# Designing a minibinder against the carboxysome shell protein CsoS1

The target is CsoS1, a carboxysome shell protein from Prochlorococcus marinus. Its site poses a problem of mixed chemistry: nonpolar side chains and an exposed strand edge lie among charges of both signs. A binder must cover that surface while making up for the water it displaces from the polar groups.

Target sequence: MASETMGIALGMIETRGLVPAIEAADAMTKAAEVRLIGREFVGGGYVTVLVRGETGAVNAAVRAGADACERVGDGLVAAHIIARPHREVEPALGNGNFLGQKD

Starting binder, 92 residues: SNWFFYLILLVMRKLRKLAKKYVGKSKMSWSDFKAVVKEAAKENGVDQADEFLSHFRGDKAIKIRPDGKNRLVFIATAKDGSEHEFIVPILQ

Backbone model:
């Protein structure tokens, strides 16, 4: 029967610091039906927030998150949206690992 | 490791630095996008720039559109037809 998946689109916001990441995550989940799936990445002080959902929801979430974290201490580095993530990205998304942070 | 995802982040950071030059433009050539990817990879010791580029259609320019007053969106089309949106702030 119909799956209860969140959809396959991926949204990402990279922030400069943890506080903007928290603000982005809060705004993203309030703006649309998305699921927070990303782990904090602490390379050089950058943090990445990841969400999944239907394409429209991910688009709305990413825009709300970017707006929110821009207002927090020069917090927005960049954002990214993929409507259908490539196979090579899926393993990292599926278990919460990020950029080679293993097991 | 996930080198593909890492290159997405590196390309975003590079495009962020270049965004001001593209204000008012509607496209970035494939050749310029290739240069961005190759430079980002080289600067960070990543060997897979050509593999990364092979996932995208090289017969299409990268589309650009504004996202509000303070951001640009660069849109690359993957070979499977999906779009990748690189959303970057326009810095002073």

At the start, the binder's first helix lies across the target's sheet, its third strand pairs with the target's backbone at Ala79 and Ile81, and its first two strands bring charged side chains to a target helix. All structures and binding effects described here are predicted by computation, and none has been measured in a laboratory.

## R16L and I87F

This variant is predicted to be severely damaging. In the starting binder, Arg16 on the first helix hydrogen-bonds to the backbone of target Val77, and Ile87 on the third strand pairs with target Ala79 while touching Ile81. Leucine cannot make that side-chain hydrogen bond, and phenylalanine may crowd the paired strands. No reliable placement of the binder emerges, so both explanations are tentative.

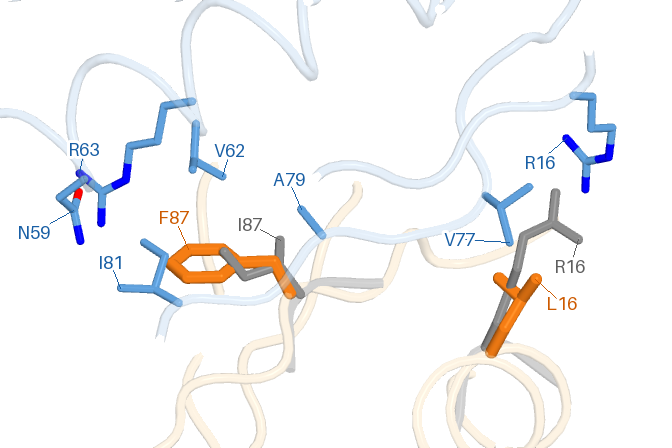
Binder substitutions R16L and I87F near target Arg16, Val77, Ala79 and Ile81, with old side chains gray, new ones orange and target residues blue. In every panel, a dashed line is a polar contact in that particular model; the text goes by what most predictions agree on, which may be fewer bonds.

## D67H and V88F

Computed binding goes down sharply. Binder Asp67, on the first strand, forms a salt bridge with target Arg63, which histidine only grazes. Phe88 on the third strand covers target Ala78 better than valine does, but binder His84 and Glu85 lose their bonds to target His80 and Arg63. The added nonpolar contact apparently cannot repay the polar losses.

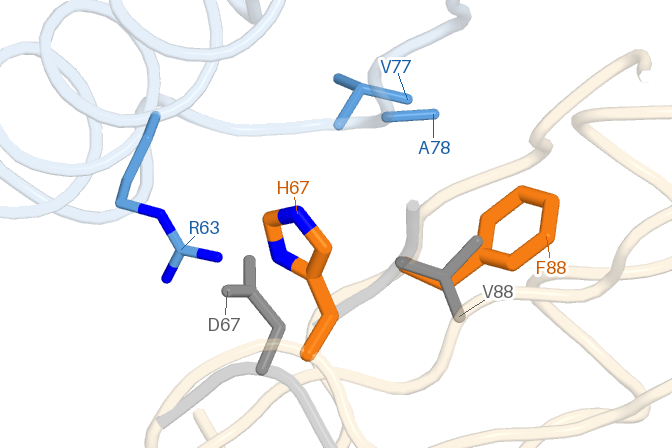
Binder substitutions D67H and V88F beside target Arg63, Val77 and Ala78.

## R13Y and H84Y

The modelled interaction gets much weaker. Arg13 on the binder's first helix normally forms a salt bridge with target Glu14, while His84 on the third strand hydrogen-bonds to target His80 and rests against Ile82. Tyrosine removes the charge from the former and needs more room than the latter. The complex is too uncertain to show which matters more.

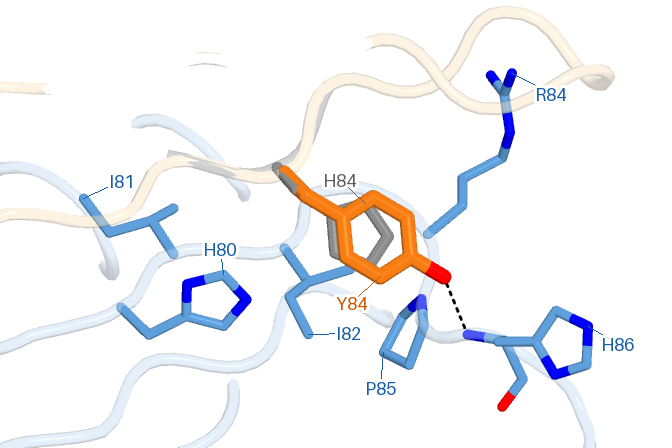
Binder substitution H84Y near target His80, Ile82 and Arg84.

## L9M and R71A

Together these are predicted to destabilize the complex greatly, and no dependable binding arrangement is found. Binder Leu9, in the first helix, contacts target Met12 and Leu99 in the starting design, and methionine is a flexible but similarly nonpolar replacement. Alanine on the second strand is the more drastic change, since it cannot keep binder Arg71's salt bridges to target Asp67 and Glu70. That makes R71A the likelier cause, though it is not tested alone.

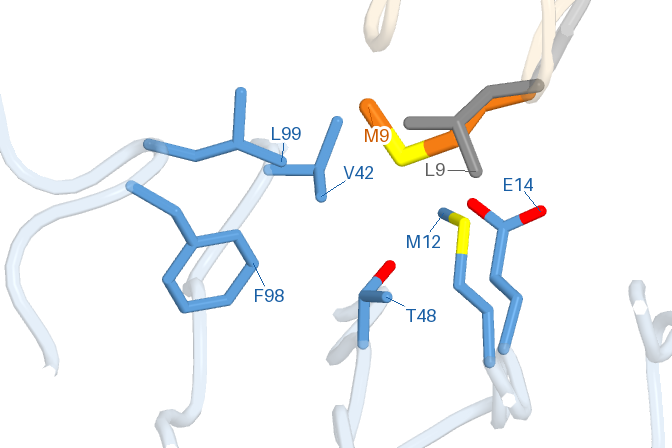
Binder substitution L9M among target Met12, Glu14, Val42, Thr48 and Leu99.

## R13N and R16H

The variant is far inferior by the score. Binder Asn13 loses the salt bridge to target Glu14 and only brushes Val77. Binder His16 still touches Val77 but gives up the hydrogen bond to its backbone, and the bridge from binder Glu85 to target Arg63 also disappears. Any relief from removing a positive charge beside the target's own Arg16 seems outweighed by these losses.

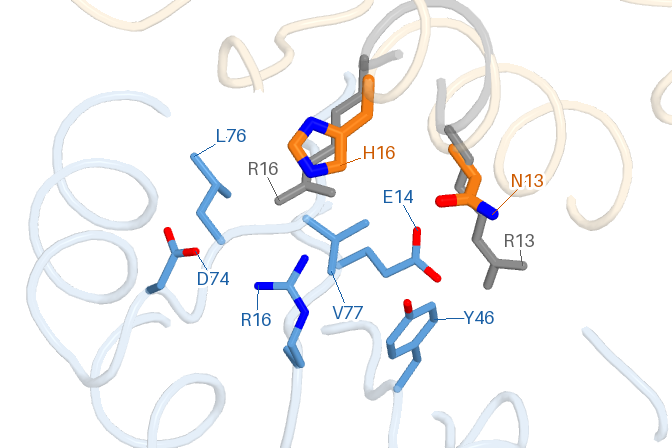
Binder substitutions R13N and R16H near target Glu14, Arg16, Tyr46 and Val77.

## F5E and D67E

Computed binding goes up, and this variant becomes the best design so far. On the binder's first helix, Glu5 gives up phenylalanine's contacts with target Leu10, Met12, Val89 and Phe98 for light contact with Leu10, Met12 and Leu50. Binder Glu67 keeps the salt bridge to target Arg63, and binder Glu83 gains a backbone hydrogen bond with target Ala83. The extended strand pairing may explain the gain, but neither substitution can be credited separately.

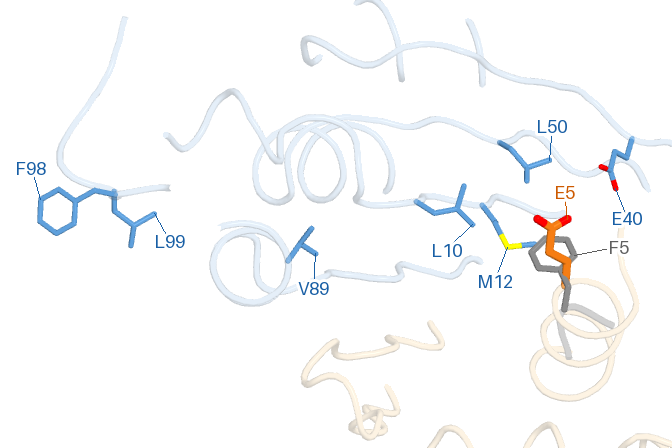
Binder substitution F5E near target Leu10, Met12, Leu50, Val89 and Phe98.

## R71F and F86V

The pair is predicted to be highly damaging. Binder Phe71 lies against target Glu70 and Leu76 but cannot replace arginine's salt bridges to Asp67 and Glu70. On the third strand, the smaller Val86 still touches target His80, although neighboring Glu85 loses its backbone hydrogen bond to that residue. As with alanine at binder position 71, the missing positive charge is a plausible cause.

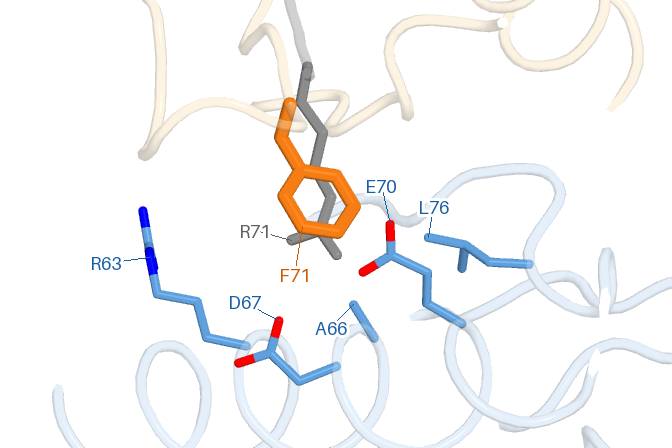
Binder substitution R71F beside target Ala66, Asp67, Glu70 and Leu76.

## E5F and S82T

These substitutions are predicted to be tolerated, with no clear gain, and are not carried forward. The restored binder Phe5 contacts target Leu10, Met12 and Leu93. Thr82 on the third strand keeps serine's contact with target Arg84 and adds a hydrogen bond to its backbone. Unless the two effects cancel, binder position 5 accepts very different side chains.

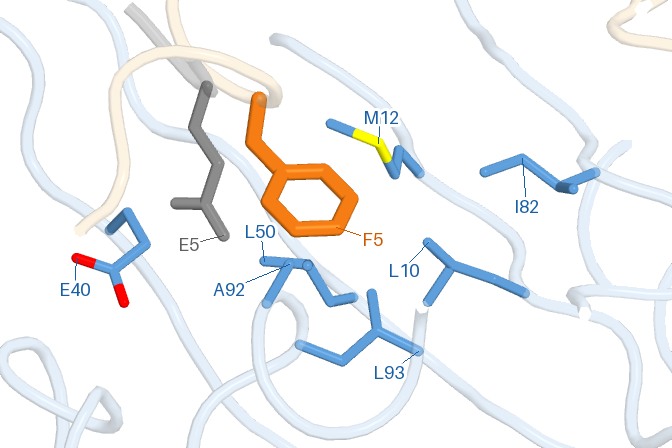
Binder substitution E5F near target Leu10, Met12 and Leu93.

## I8Y

With this single substitution, the modelled interaction gets far weaker. Ile8 on the binder's first helix fits against target Met12 and His80, whereas the tyrosine variant has no trustworthy placement. A long, rigid ring with a polar tip probably cannot fit where the compact aliphatic side chain sits.

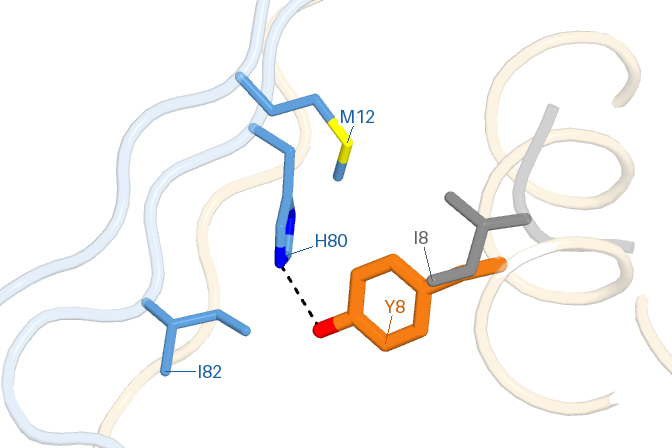
Binder substitution I8Y beside target Met12, His80 and Ile82.

## G58P and K60E

Computed binding stays about level, so the best design so far is retained. Both positions lie in a binder loop with no lasting target contact before or after. Binder Tyr6 and Leu9 pick up contacts with target Val42 and Thr48, without evident benefit.

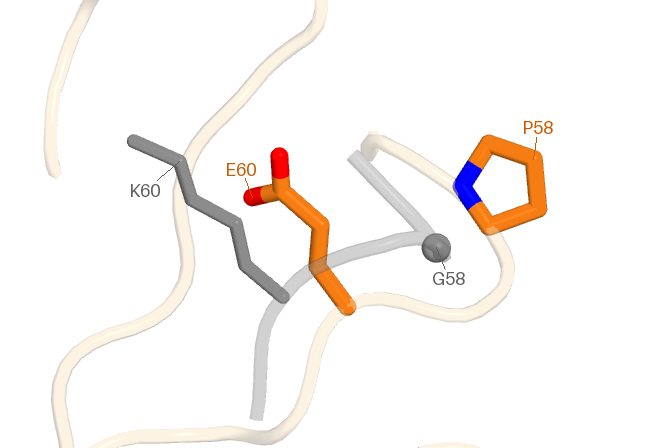
Binder loop substitutions G58P and K60E, with no target residue close enough to be drawn.

## F4L and V73I

Computed binding falls steeply. Phe4 on the binder's first helix has no persistent target contact at this stage, and leucine only skims target Ala92. On the second strand, Ile73 loses valine's faint contact with target Arg63, and binder Arg65 no longer sits near that like charge. These small differences do not explain so large a drop.

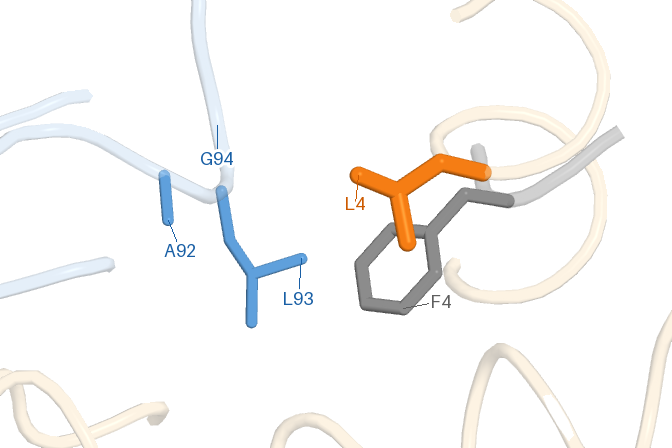
Binder substitution F4L near target Ala92, Leu93 and Gly94.

## K27T and E83H

This pair is predicted to stabilize the complex and joins F5E and D67E in the best design so far. Binder position 27 is in a loop and has no stable target contact with either side chain. His83 on the third strand preserves the backbone hydrogen bond with target Ala83 and also leans on Pro85. Ring contact with proline is a reasonable source of the gain, though an indirect effect of K27T remains possible.

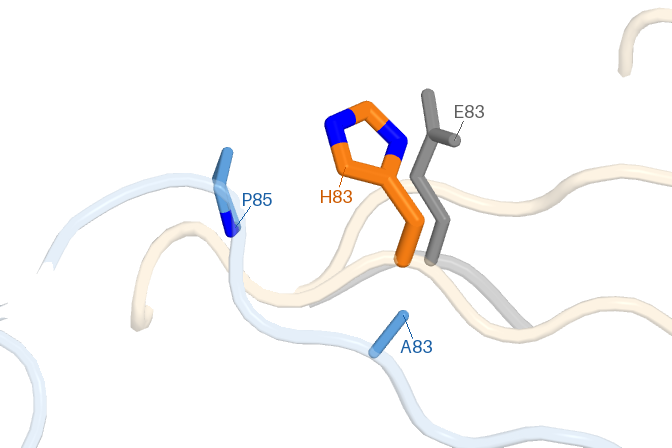
Binder substitution E83H beside target Ala83 and Pro85.

## E85V

The modelled interaction gets weaker. Valine on the binder's third strand keeps the backbone pairing with target Ile81 but loses glutamate's salt bridge to Arg63 and the backbone hydrogen bond to His80. Binder Ile87 also loses contact with target Ile81. Although valine generally suits strands, this position seems better served by a long acidic side chain.

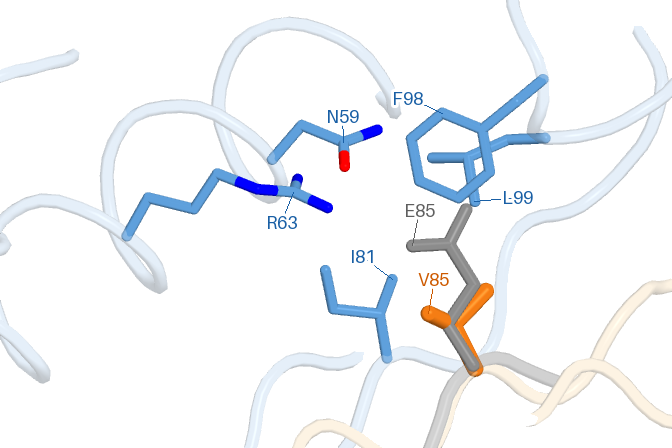
Binder substitution E85V near target Asn59, Arg63 and Ile81.

## R13W and P89W

The variant is predicted to destabilize the complex severely, leaving its geometry unresolved. Trp13 cannot reproduce binder Arg13's salt bridge with target Glu14. Trp89 puts a bulky ring on the third strand where proline meets target Val77. Either lost charge or crowding could be responsible.

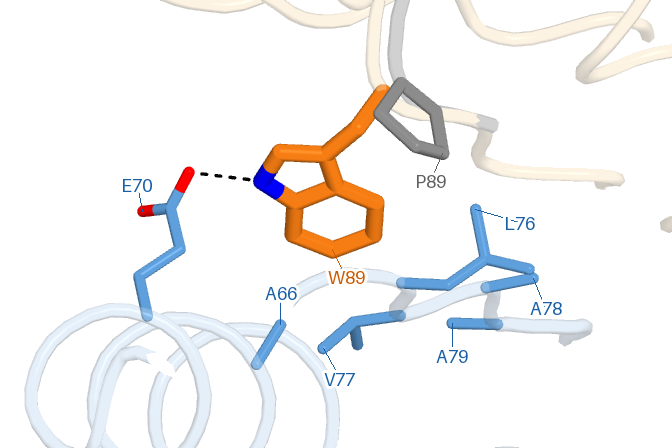
Binder substitution P89W near target Leu76, Val77 and Ala78.

## M12N

This substitution is predicted to be advantageous and is kept in the best design so far. Met12 on the binder's first helix touches target Ala78, Ala79 and His80, while asparagine retains only the Ala78 contact. A short polar side chain may sit more comfortably beside the paired strands, but the contacts alone do not account for the gain.

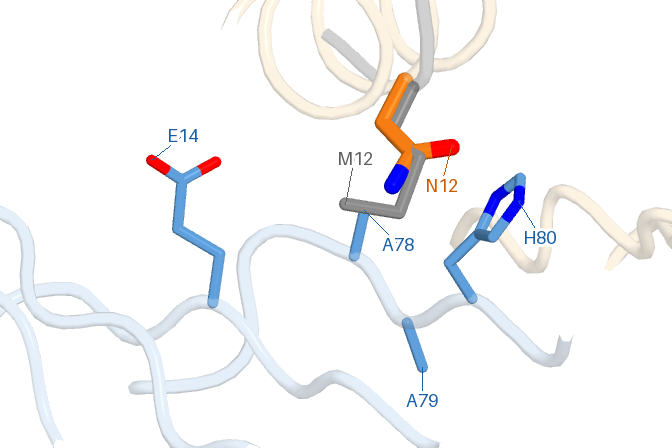
Binder substitution M12N beside target Ala78, Ala79 and His80.

## S1K and R16W

By the score, this variant is greatly inferior. Lys1 at the binder's terminus loses serine's hydrogen bond to target Glu40. Binder Trp16 lies against target Arg16 and Val77 but forfeits arginine's hydrogen bonds to the backbone of Leu76 and Val77. A new bond from binder Asn12 to the backbone of target Ala79 apparently does not compensate.

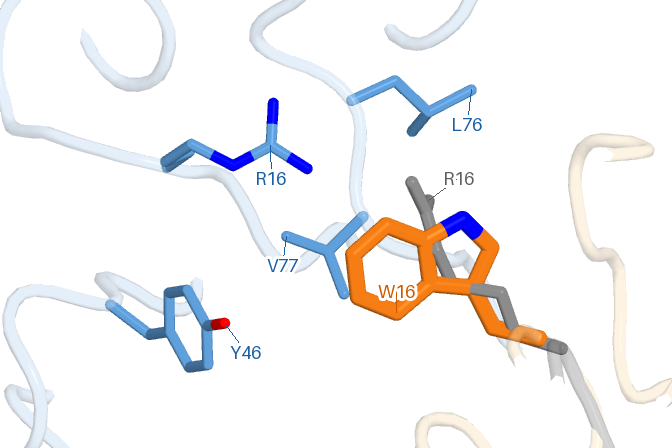
Binder substitution R16W near target Arg16, Leu76 and Val77.

## The resulting design

The best design overall carries F5E, M12N, K27T, D67E and E83H. It is far superior to the start by the score, and its interface is predicted with confidence.

Final sequence: SNWFEYLILLVNRKLRKLAKKYVGKSTMSWSDFKAVVKEAAKENGVDQADEFLSHFRGDKAIKIRPEGKNRLVFIATAKDGSHHEFIVPILQ

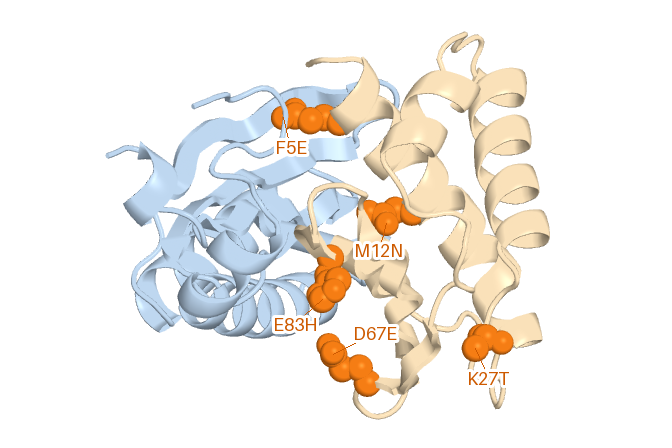
The whole final complex, with the target pale blue, the binder pale orange and side chains that differ from the start as orange spheres.

## What this target wants from a binder

The predictions favor a binder strand paired with target Ala79, Ile81 and Ala83. Along it, binder His83 can meet target Pro85, His84 and Phe86 contact target His80, and Ile87 covers target Ala79 and Ile81. Glutamate is preferred to valine at binder position 85, even though its salt bridge is absent from the final model.

Around that strand, the models favor binder Arg13 facing target Glu14, Arg71 facing target Asp67 and Glu70, and an acid at binder position 67 facing target Arg63. Binder Arg16 supplies hydrogen bonds to the target backbone despite a nearby like charge. Every variant replacing one of these arginines loses heavily in computed binding, though each carries a second substitution.

On the first helix, the predictions favor compact aliphatic side chains at binder position 8 and probably 9, and asparagine over methionine at 12. Position 5 and the loop positions 58 and 60 appear permissive. The models argue against bulk at position 8 and against trading salt bridges or hydrogen bonds for aromatic contact.